# Shaping a nanobody against a galactitol phosphotransferase IIB component

The starting design is a 119-residue nanobody that rests its first two binding loops, CDR1 and CDR2, and part of its framework against the galactitol-specific phosphotransferase enzyme IIB component of Clostridium sp. D5.

Target sequence: MKEMQIMKKIVVACGSGIATSTTVASAIRELCAEERIPVKIESIDLKNLENEIQGADIYVGIINAAEIDKTGVKYGVETINGIPFLTGVGIEEEFEKLKKILLK

Starting nanobody: QVKLEESGGGLVQAGRSLRLSCAASEHEEDLFWEGWFRQAPGKERESVAVILPDDSFTSYADSVKGRFTISRDNAKKTLYLQMNSLKPEDTAVYYCAAALKKNLRGPSWGQGTQVTVSS

The predicted pose of the binder on its target:
């Protein structure tokens, strides 16, 4: 059944350790919960990205947009900019992009 | 808790440069992130550049990439935005913001400085 594809795995990564990625992951988790969208979200240190991105559907990067795009191509994953979820500015637009990916 | 004061805004001709400063005061904790944001008349506030000091990491909006540079002088506790090759589209009120590592209230914002770029 196509419903088996709605449980997506999100990896959130930041280079400063896990604190930044945890903040972003919590914001996304709350937004998804409000809309009752099931997800698996893991916050990681960017140093662990290569190992942790295996099997992920979506990479949320807390890095430059160009580096996020490169990572998406390199590992074949969909990408989302984490900065709006960190700063609070531009959240609605970025979450709409995320929702489109999650609901495919 | 962190008090932020922007300076360096003004009226400038297109193609010229401007440097914004944001002085931080009265904080005893390490910064989590800092950034520059802008709001043009009739538009939503948007991110311009963000720096995460621990990572030596910066992120720029596509519209300013290659023209603007964010940097920080840790000794002076001052954040900078070097704005080169200014365009009329860069006209906006520019705000700095900063979040502390142990911050439960979200970021602190400055009052803003006007940048007007004439053609």
């Amino acid at each position: 059944m196509k419903e088996m594809q709605i449980m997506k795995k999100i990896v959130v990564a930041c280079g400063s350790g896990i604190a930044t990625s945890t903040t972003v992951a919590s914001a996304i988790r709350e937004l998804c919960a409000e809309e009752r969208i099931p997800v698996k979200i893991e916050s990681i240190d960017l140093k662990n990205l290569e190992n942790e991105i295996q099997g992920a559907d979506i990479y949320v990067g807390i890095i430059n947009a160009a580096e996020i795009d490169k990572t998406g191509v390199k590992y074949g994953v969909e990408t989302i900019n984490g900065i709006p979820f960190l700063t609070g500015v531009g959240i609605e637009e970025e979450f709409e992009k995320l929702k489109k990916i999650l609901l495919k | 808790q962190v008090k932020l004061e922007e300076s360096g805004g003004g009226l400038v001709q297109a193609g010229r440069s401007l440097r914004l400063s944001c002085a931080a005061s009265e904080h005893e904790e390490d910064l989590f992130w800092e950034g520059w944001f802008r709001q043009a008349p009739g538009k939503e506030r948007e991110s311009v550049a963000v720096i995460l000091p621990d990572d030596s990491f910066t992120s720029y909006a596509d519209s300013v990439k290659g023209r603007f540079t964010i940097s920080r002088d840790n000794a002076k506790k001052t954040l900078y935005l070097q704005m080169n090759s200014l365009k009329p589209e860069d006209t906006a009120v520019y705000y700095c913001a900063a979040a502390l590592k142990k911050n439960l209230r979200g970021p602190s914002w400055g009052q803003g400085t006007q940048v007007t770029v004439s053609s």

Numbering runs sequentially along each chain, not by an antibody scheme. In CDR1, F32 lies against target T20 and L86, and W33 against target L86 and T87. In CDR2, D55 hydrogen-bonds to target S16, F57 meets target I62 and I63, and S59 touches target I83. Framework residues F37 and W109 share target V89, with F37 also reaching target T87.

All structures and binding effects here are computed, not measured. Each design makes substitutions in the best nanobody so far, called the incumbent.

## F57L and T58S

What happens when two CDR2 neighbors get smaller? With F57L and T58S, predicted affinity holds about level. Leucine gives up the ring's contacts with target I62 and I63 and settles against target G15, while position 58 stays marginal. The new contact may offset those lost. The starting design remains the incumbent.

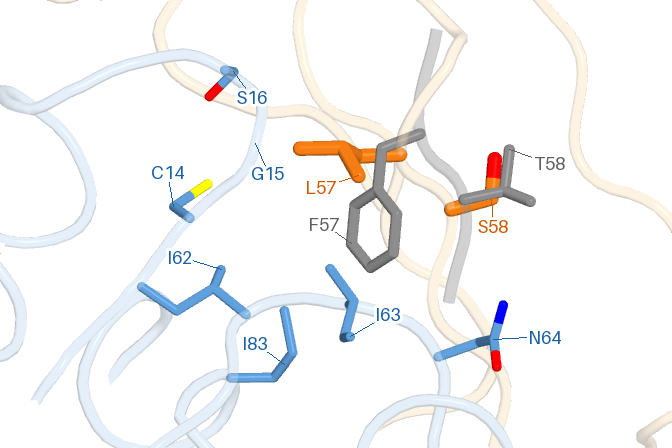
F57L and T58S near target G15, I62, I63 and N64, with old side chains gray, new ones orange and target residues blue. The close-ups each come from a single predicted structure, whose polar contacts are dashed; the text goes by what most predictions agree on, which may be fewer bonds.

## W33A

What follows from trimming the CDR1 tryptophan to a methyl group? W33A is predicted to impair binding severely and is dropped. Tryptophan covers target L86 and T87, whereas the alanine design cannot be placed reliably. The broad indole ring probably buries this helical patch in a way a methyl cannot.

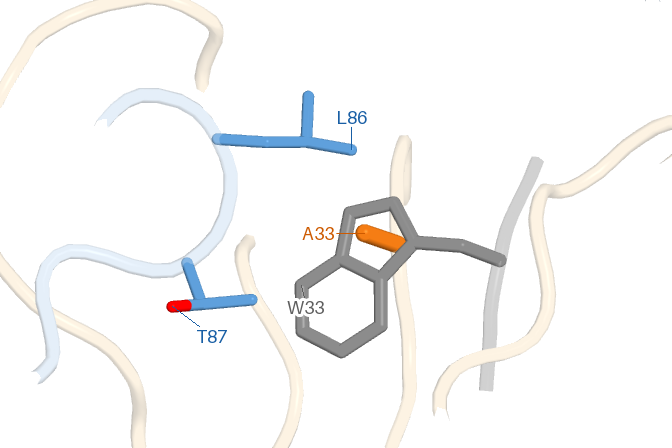
W33A beside target L86 and T87.

## W33V and F57L

How do branched aliphatic side chains compare with aromatics in CDR1 and CDR2? Predicted affinity falls sharply with W33V and F57L, and neither is kept. The original rings touch target L86 and T87, and I62 and I63, respectively, but the new design has no dependable placement. Since F57L is tolerated alongside T58S, valine is the likelier cause, suggesting that position 33 needs size as well as hydrophobicity.

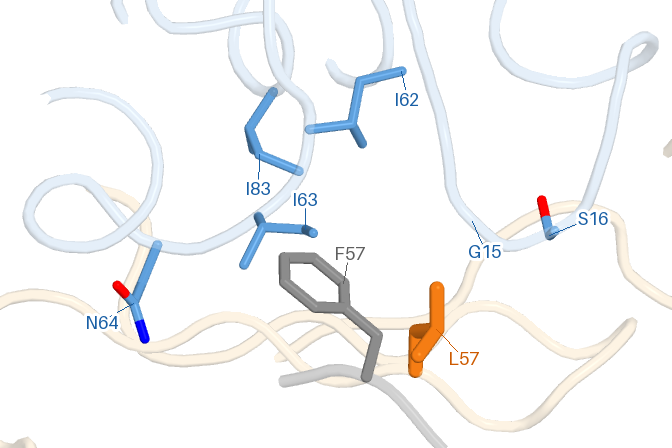
F57L with target G15, I62 and I63.

## S59A

What does removing a CDR2 hydroxyl do? S59A is predicted to destabilize the complex, so serine stays. Serine sits against target I83, while alanine only grazes target I63, N64 and I83. Although F57 gains a contact with target G15, the hydroxyl seems to give the loop a better fit.

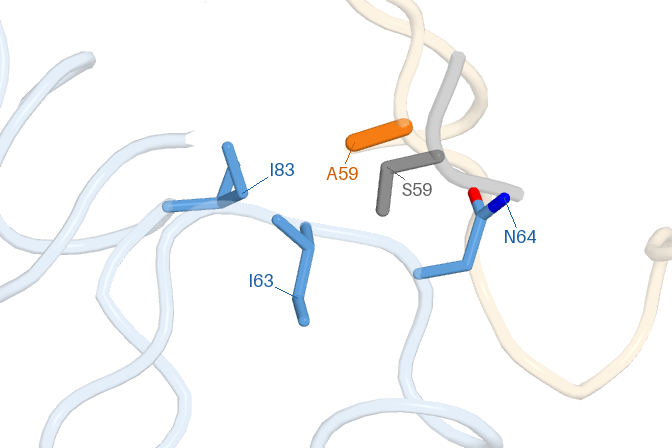
S59A among target I63, N64 and I83.

## W33F and F57P

How does a smaller CDR1 ring fare alongside a CDR2 proline? The W33F and F57P design is predicted to bind more weakly and is set aside. Phenylalanine keeps target T87 but loses target L86. Proline leaves target I62 and I63 and merely brushes target G15, though binder L52 picks up target I62. Either loss of packing could be responsible.

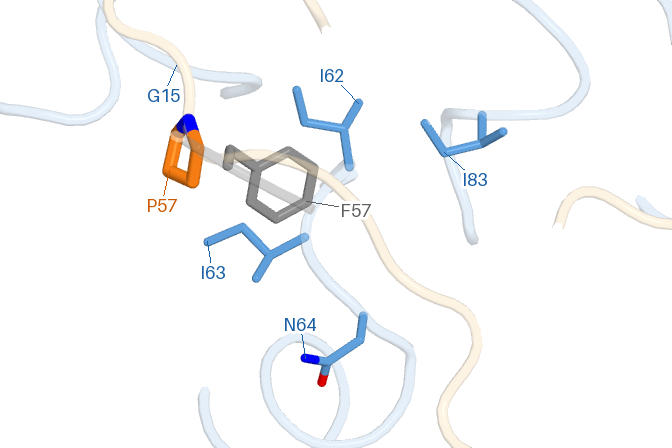
F57P near target G15, I62 and I63.

## F32L

What if leucine replaces the CDR1 phenylalanine? Predicted affinity rises with F32L, and this design becomes the incumbent. Leucine retains target T20 and L86 and adds target A19 and T23. Its branched shape may fit this helix of small side chains better than a flat ring does. Meanwhile, F57 shifts from target I62 toward target G15.

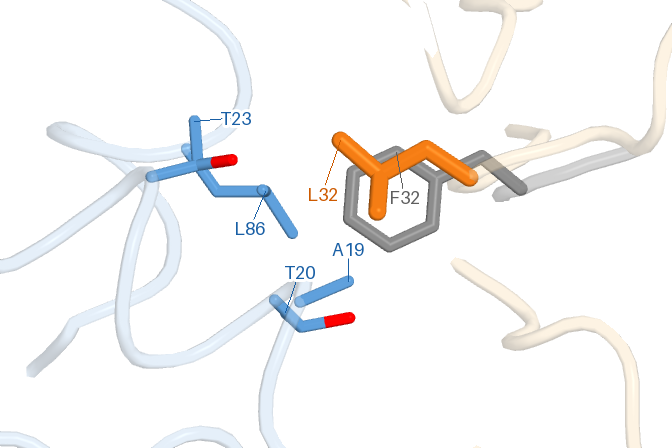
F32L with target A19, T20, T23 and L86.

## F57M and S59K

How does CDR2 respond to long, flexible side chains? Together, F57M and S59K are predicted to destabilize the complex greatly, and both are discarded. In the incumbent, F57 touches target G15, S16 and I63, and S59 touches target I83. The new design yields no trustworthy arrangement. A lysine charge beside isoleucine could be costly, but there are no contacts to confirm this.

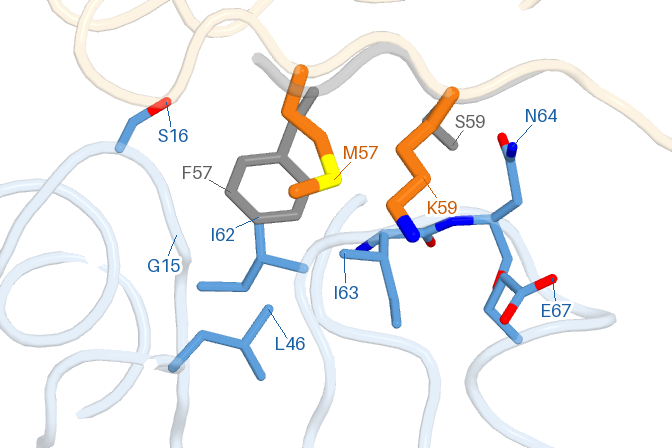
F57M and S59K overlaid on the earlier pose, near target G15, S16, I62 and I63.

## L104P

What does a proline do in CDR3? L104P is predicted to improve binding and joins F32L in the incumbent. Leucine has no lasting target contact, but proline rests on target T23, and neighboring R105 gains a salt bridge to target E30. Proline restricts the backbone, so it may hold the loop in a shape that presents both residues to the target.

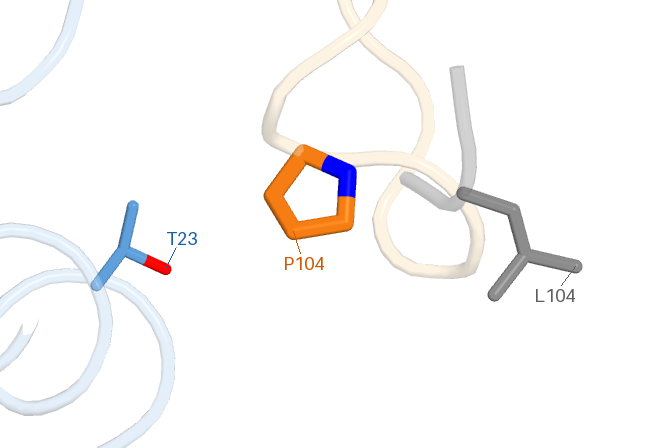
L104P beside target T23, with the old binder overlaid on the new pose.

## D55E

Does the length of an acidic CDR2 side chain matter? With D55E, predicted affinity falls, so aspartate is retained. Aspartate hydrogen-bonds to the backbone of target S16, while glutamate finds no consistent partner. The charge is the same, which points to reach and geometry as the likely requirement.

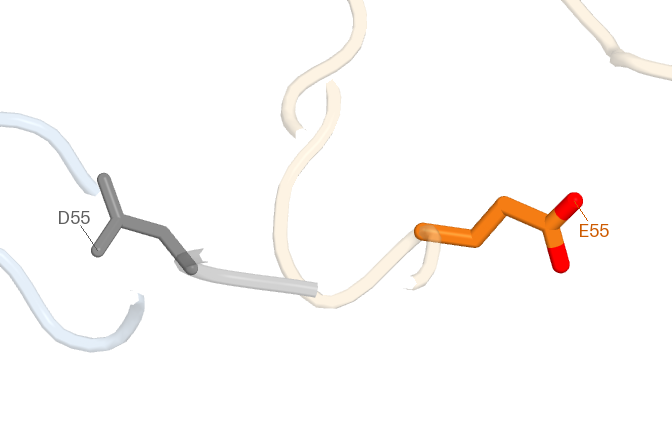
D55E with the old binder overlaid on the new pose and no target residue near enough to draw.

## R105F

What comes of exchanging a CDR3 charge for an aromatic ring? R105F leaves predicted affinity about the same, and the incumbent stands. Arginine hydrogen-bonds to target S26 and pairs with target E30, whereas phenylalanine leans on target T23. Nonpolar packing apparently makes up for the polar interactions.

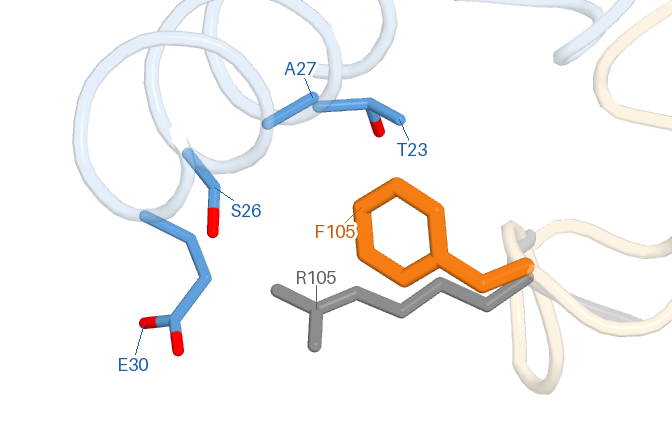
R105F with target T23, S26, A27 and E30.

## R105K

And what if that position takes a different positive residue? R105K is predicted to bind about as tightly and is not adopted. Lysine preserves the salt bridge to target E30 but loses the hydrogen bond to target S26, suggesting that this bond adds little.

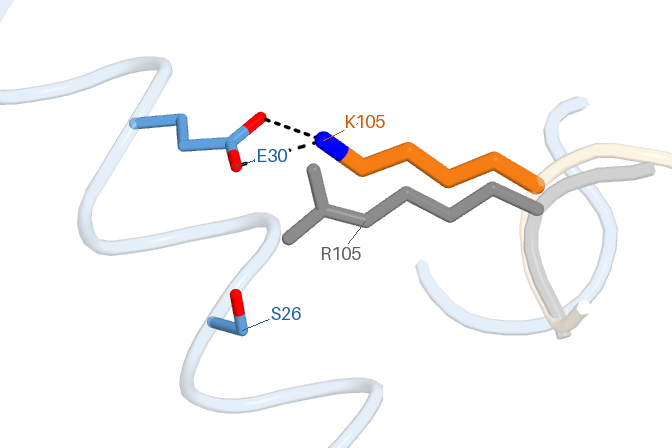
R105K beside target S26 and E30.

## W33K and F57Q

How do polar side chains fare at the CDR1 and CDR2 aromatic positions? The W33K and F57Q design is predicted to bind far more weakly and is dropped. The incumbent's rings cover target L86, T87, I62 and I63, while the new design's position is uncertain. Burying a charge and an amide on this largely nonpolar surface is probably unfavorable, though their effects cannot be separated.

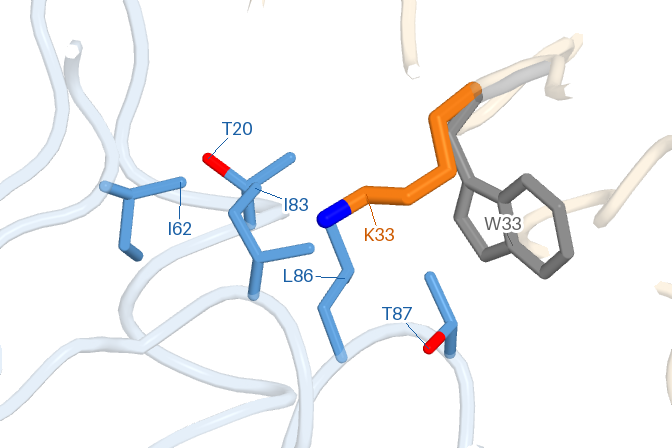
W33K overlaid on the earlier pose, near target I83, L86 and T87.

## L52A and R105F

What happens when the CDR3 phenylalanine comes with a smaller CDR2 residue? L52A and R105F are predicted to stabilize the complex, and both enter the incumbent. Position 52 trades faint contact with target I62 and L86 for faint contact with target T20. F105 lies on target T23 and A27, replacing arginine's bonds to target S26 and E30.

Elsewhere, D55 gains a backbone-to-backbone hydrogen bond with target S16 and packing against target G17, and framework R45 reaches target V89. L32 loses target L86, and F57 loses target I63. Because R105F alone is neutral, L52A appears to matter, by itself or in combination, perhaps by giving CDR2 room to settle.

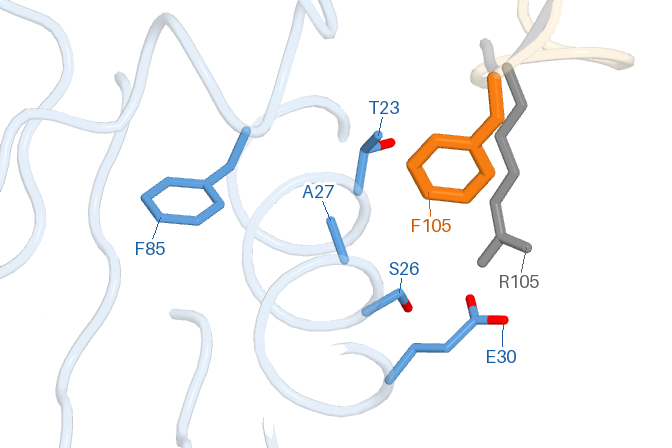
R105F with target T23, S26, A27, E30 and F85.

## A52G and P104I

What if CDR2 gains a glycine while CDR3 exchanges its proline? A52G and P104I are predicted to impair binding, so neither carries forward. Alanine's light touch on target T20 and proline's on target T23 and L86 both vanish. Binder P53 and S56 gain target S16, but D55 loses its backbone bond there and R45 leaves target V89. Both substitutions allow more backbone freedom, which may loosen the loops.

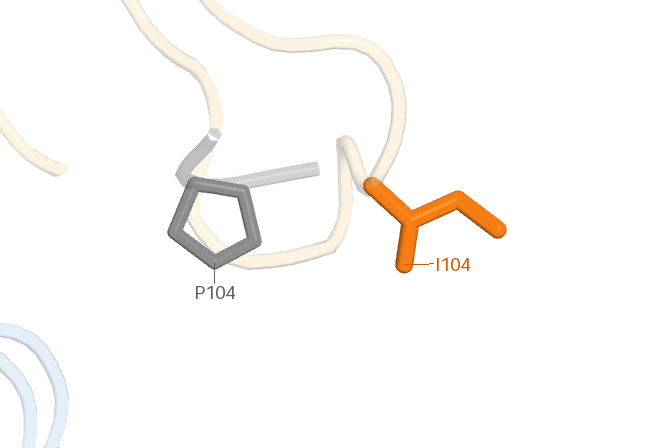
P104I with the old binder overlaid on the new pose and no target residue within drawing range.

## S59I

How does a larger, hydrophobic residue compare with the CDR2 serine? Predicted affinity falls with S59I, and the incumbent holds. Serine now hydrogen-bonds to the backbone of target I62 as well as touching target I83. Isoleucine contacts target I63, N64 and I83 but lacks that bond, and D55 loses its backbone bond to target S16. Taken with S59A, this suggests that a small hydroxyl is worth more here than extra packing.

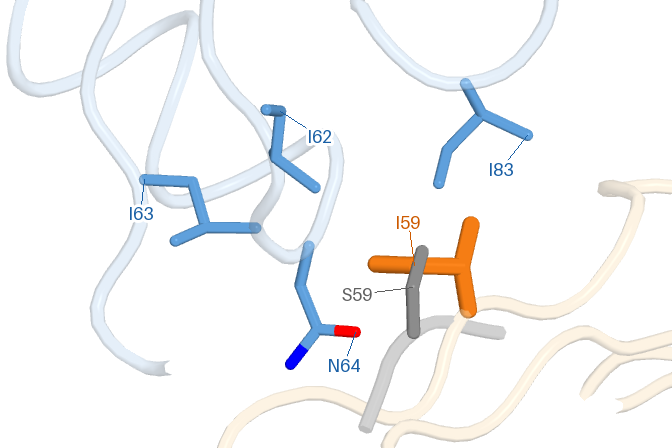
S59I among target I62, I63, N64 and I83.

## F57V and T58L

What results from moving bulk one step along CDR2? F57V with T58L makes little difference to predicted affinity and is not kept. Valine abandons the ring's contacts with target C14, G15, T20 and I62. Position 58, previously unengaged, forms a backbone-to-backbone hydrogen bond with target N64. That bond may compensate, and it points to a shift of the loop more than to leucine packing.

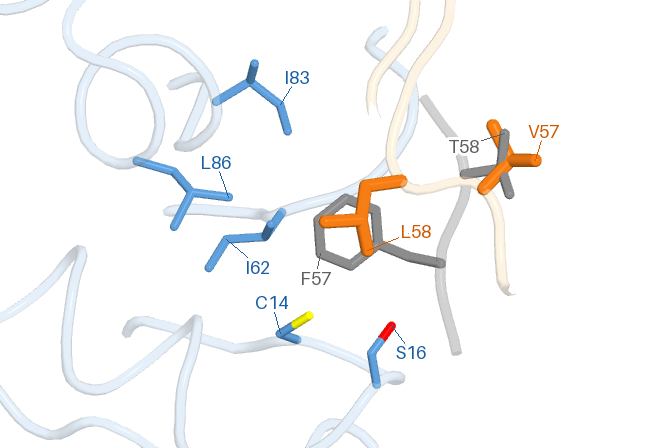
F57V and T58L near target C14, S16 and I62, with the old binder overlaid on the new pose.

## F57W and S59D

What do a larger ring and an added acid do in CDR2? Predicted affinity falls steeply with F57W and S59D, leaving the incumbent in place. Tryptophan keeps target C14 and I62, exchanges target G15 and T20 for I83 and L86, and hydrogen-bonds to target S16. Aspartate stays against target I83 but loses serine's bond to the target I62 backbone. A charge on nonpolar surface, or crowding by the ring, may outweigh the new contacts.

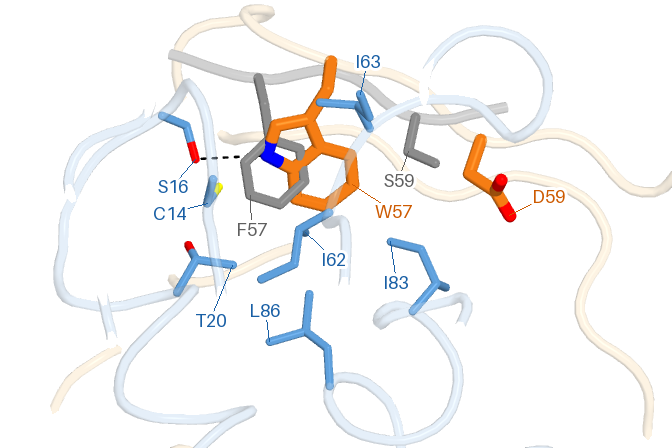
F57W and S59D with target C14, S16, I62, I83 and L86.

## D55G and F57I

How does CDR2 behave with glycine and isoleucine in place of its acid and ring? D55G and F57I are predicted to impair binding greatly and are discarded. In the incumbent, D55 hydrogen-bonds to the backbones of target S16, A19 and T20 and to the target T20 side chain. Glycine keeps none of this. Isoleucine touches target G15 and S16, losing target C14, T20 and I62. Aspartate suits the exposed backbone amides at the start of a helix, so its removal plausibly contributes, though it is not tested alone here.

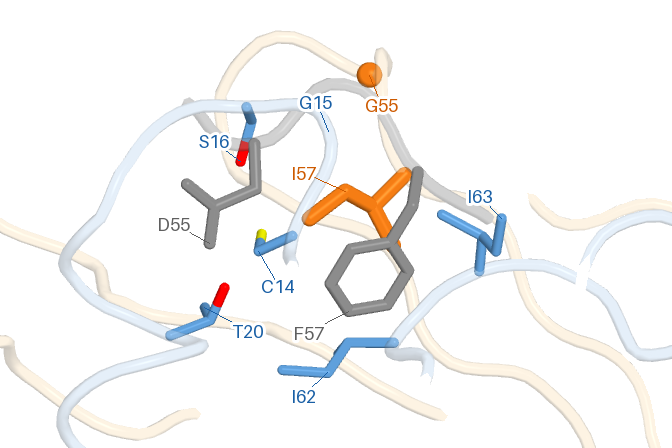
D55G and F57I near target G15, S16, T20 and I62, with the old binder overlaid on the new pose.

## V50S and F57N

What if two nonpolar CDR2 residues become polar but uncharged? The V50S and F57N design is predicted to bind much more weakly and is not adopted. The nanobody sits differently: position 50 leaves target I83 to hydrogen-bond with target S16, and asparagine only skims target G17 where the ring covers target C14, G15, T20 and I62. Lost hydrophobic packing may explain the move.

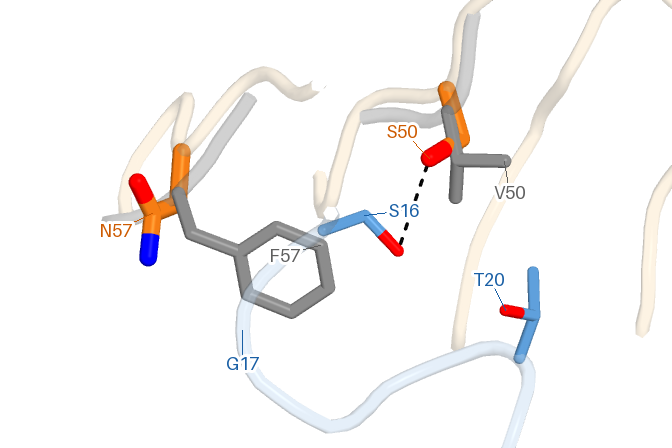
V50S and F57N near target S16, G17 and T20, with the old binder overlaid on the new pose.

## The resulting nanobody

The best design overall carries F32L, L52A, L104P and R105F. It is predicted to bind far more tightly than the start, with moderate confidence in the modelled interface.

Final sequence: QVKLEESGGGLVQAGRSLRLSCAASEHEEDLLWEGWFRQAPGKERESVAVIAPDDSFTSYADSVKGRFTISRDNAKKTLYLQMNSLKPEDTAVYYCAAALKKNPFGPSWGQGTQVTVSS

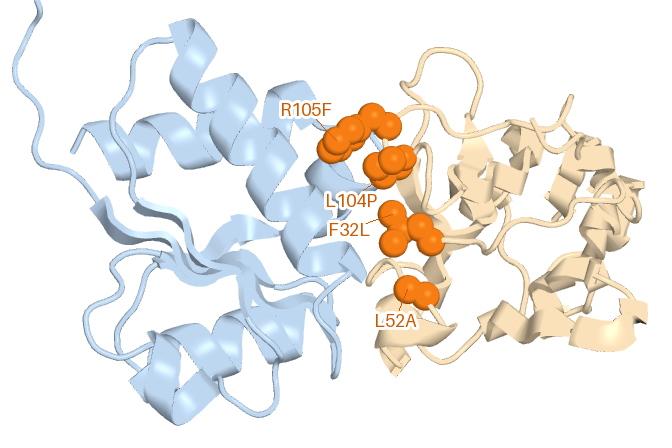
The whole final complex, with the target pale blue, the binder pale orange and side chains that differ from the start as orange spheres.

## What this target wants from a binder

The predictions favor nonpolar packing combined with short polar side chains that reach the target backbone. The clearest preferences are tryptophan at 33 over target L86 and T87, aspartate at 55 against target S16 through T20, and serine at 59 beside target I62 and I83.

Along the target helix bearing T23, they favor leucine at 32 and proline at 104. Position 105 accepts a positive charge or a phenyl ring, with the best predicted result pairing the ring with alanine at 52. Position 57 accepts phenylalanine, or leucine or valine when 58 also changes. Framework F37, R45 and W109 cover target V89, although their contributions are untested.

The predictions argue against shrinking W33, lengthening D55 or removing the S59 hydroxyl. Less directly, the paired substitutions also disfavor loosening the loops and placing new charged or polar groups against the target's hydrophobic patch of I62, I83 and L86.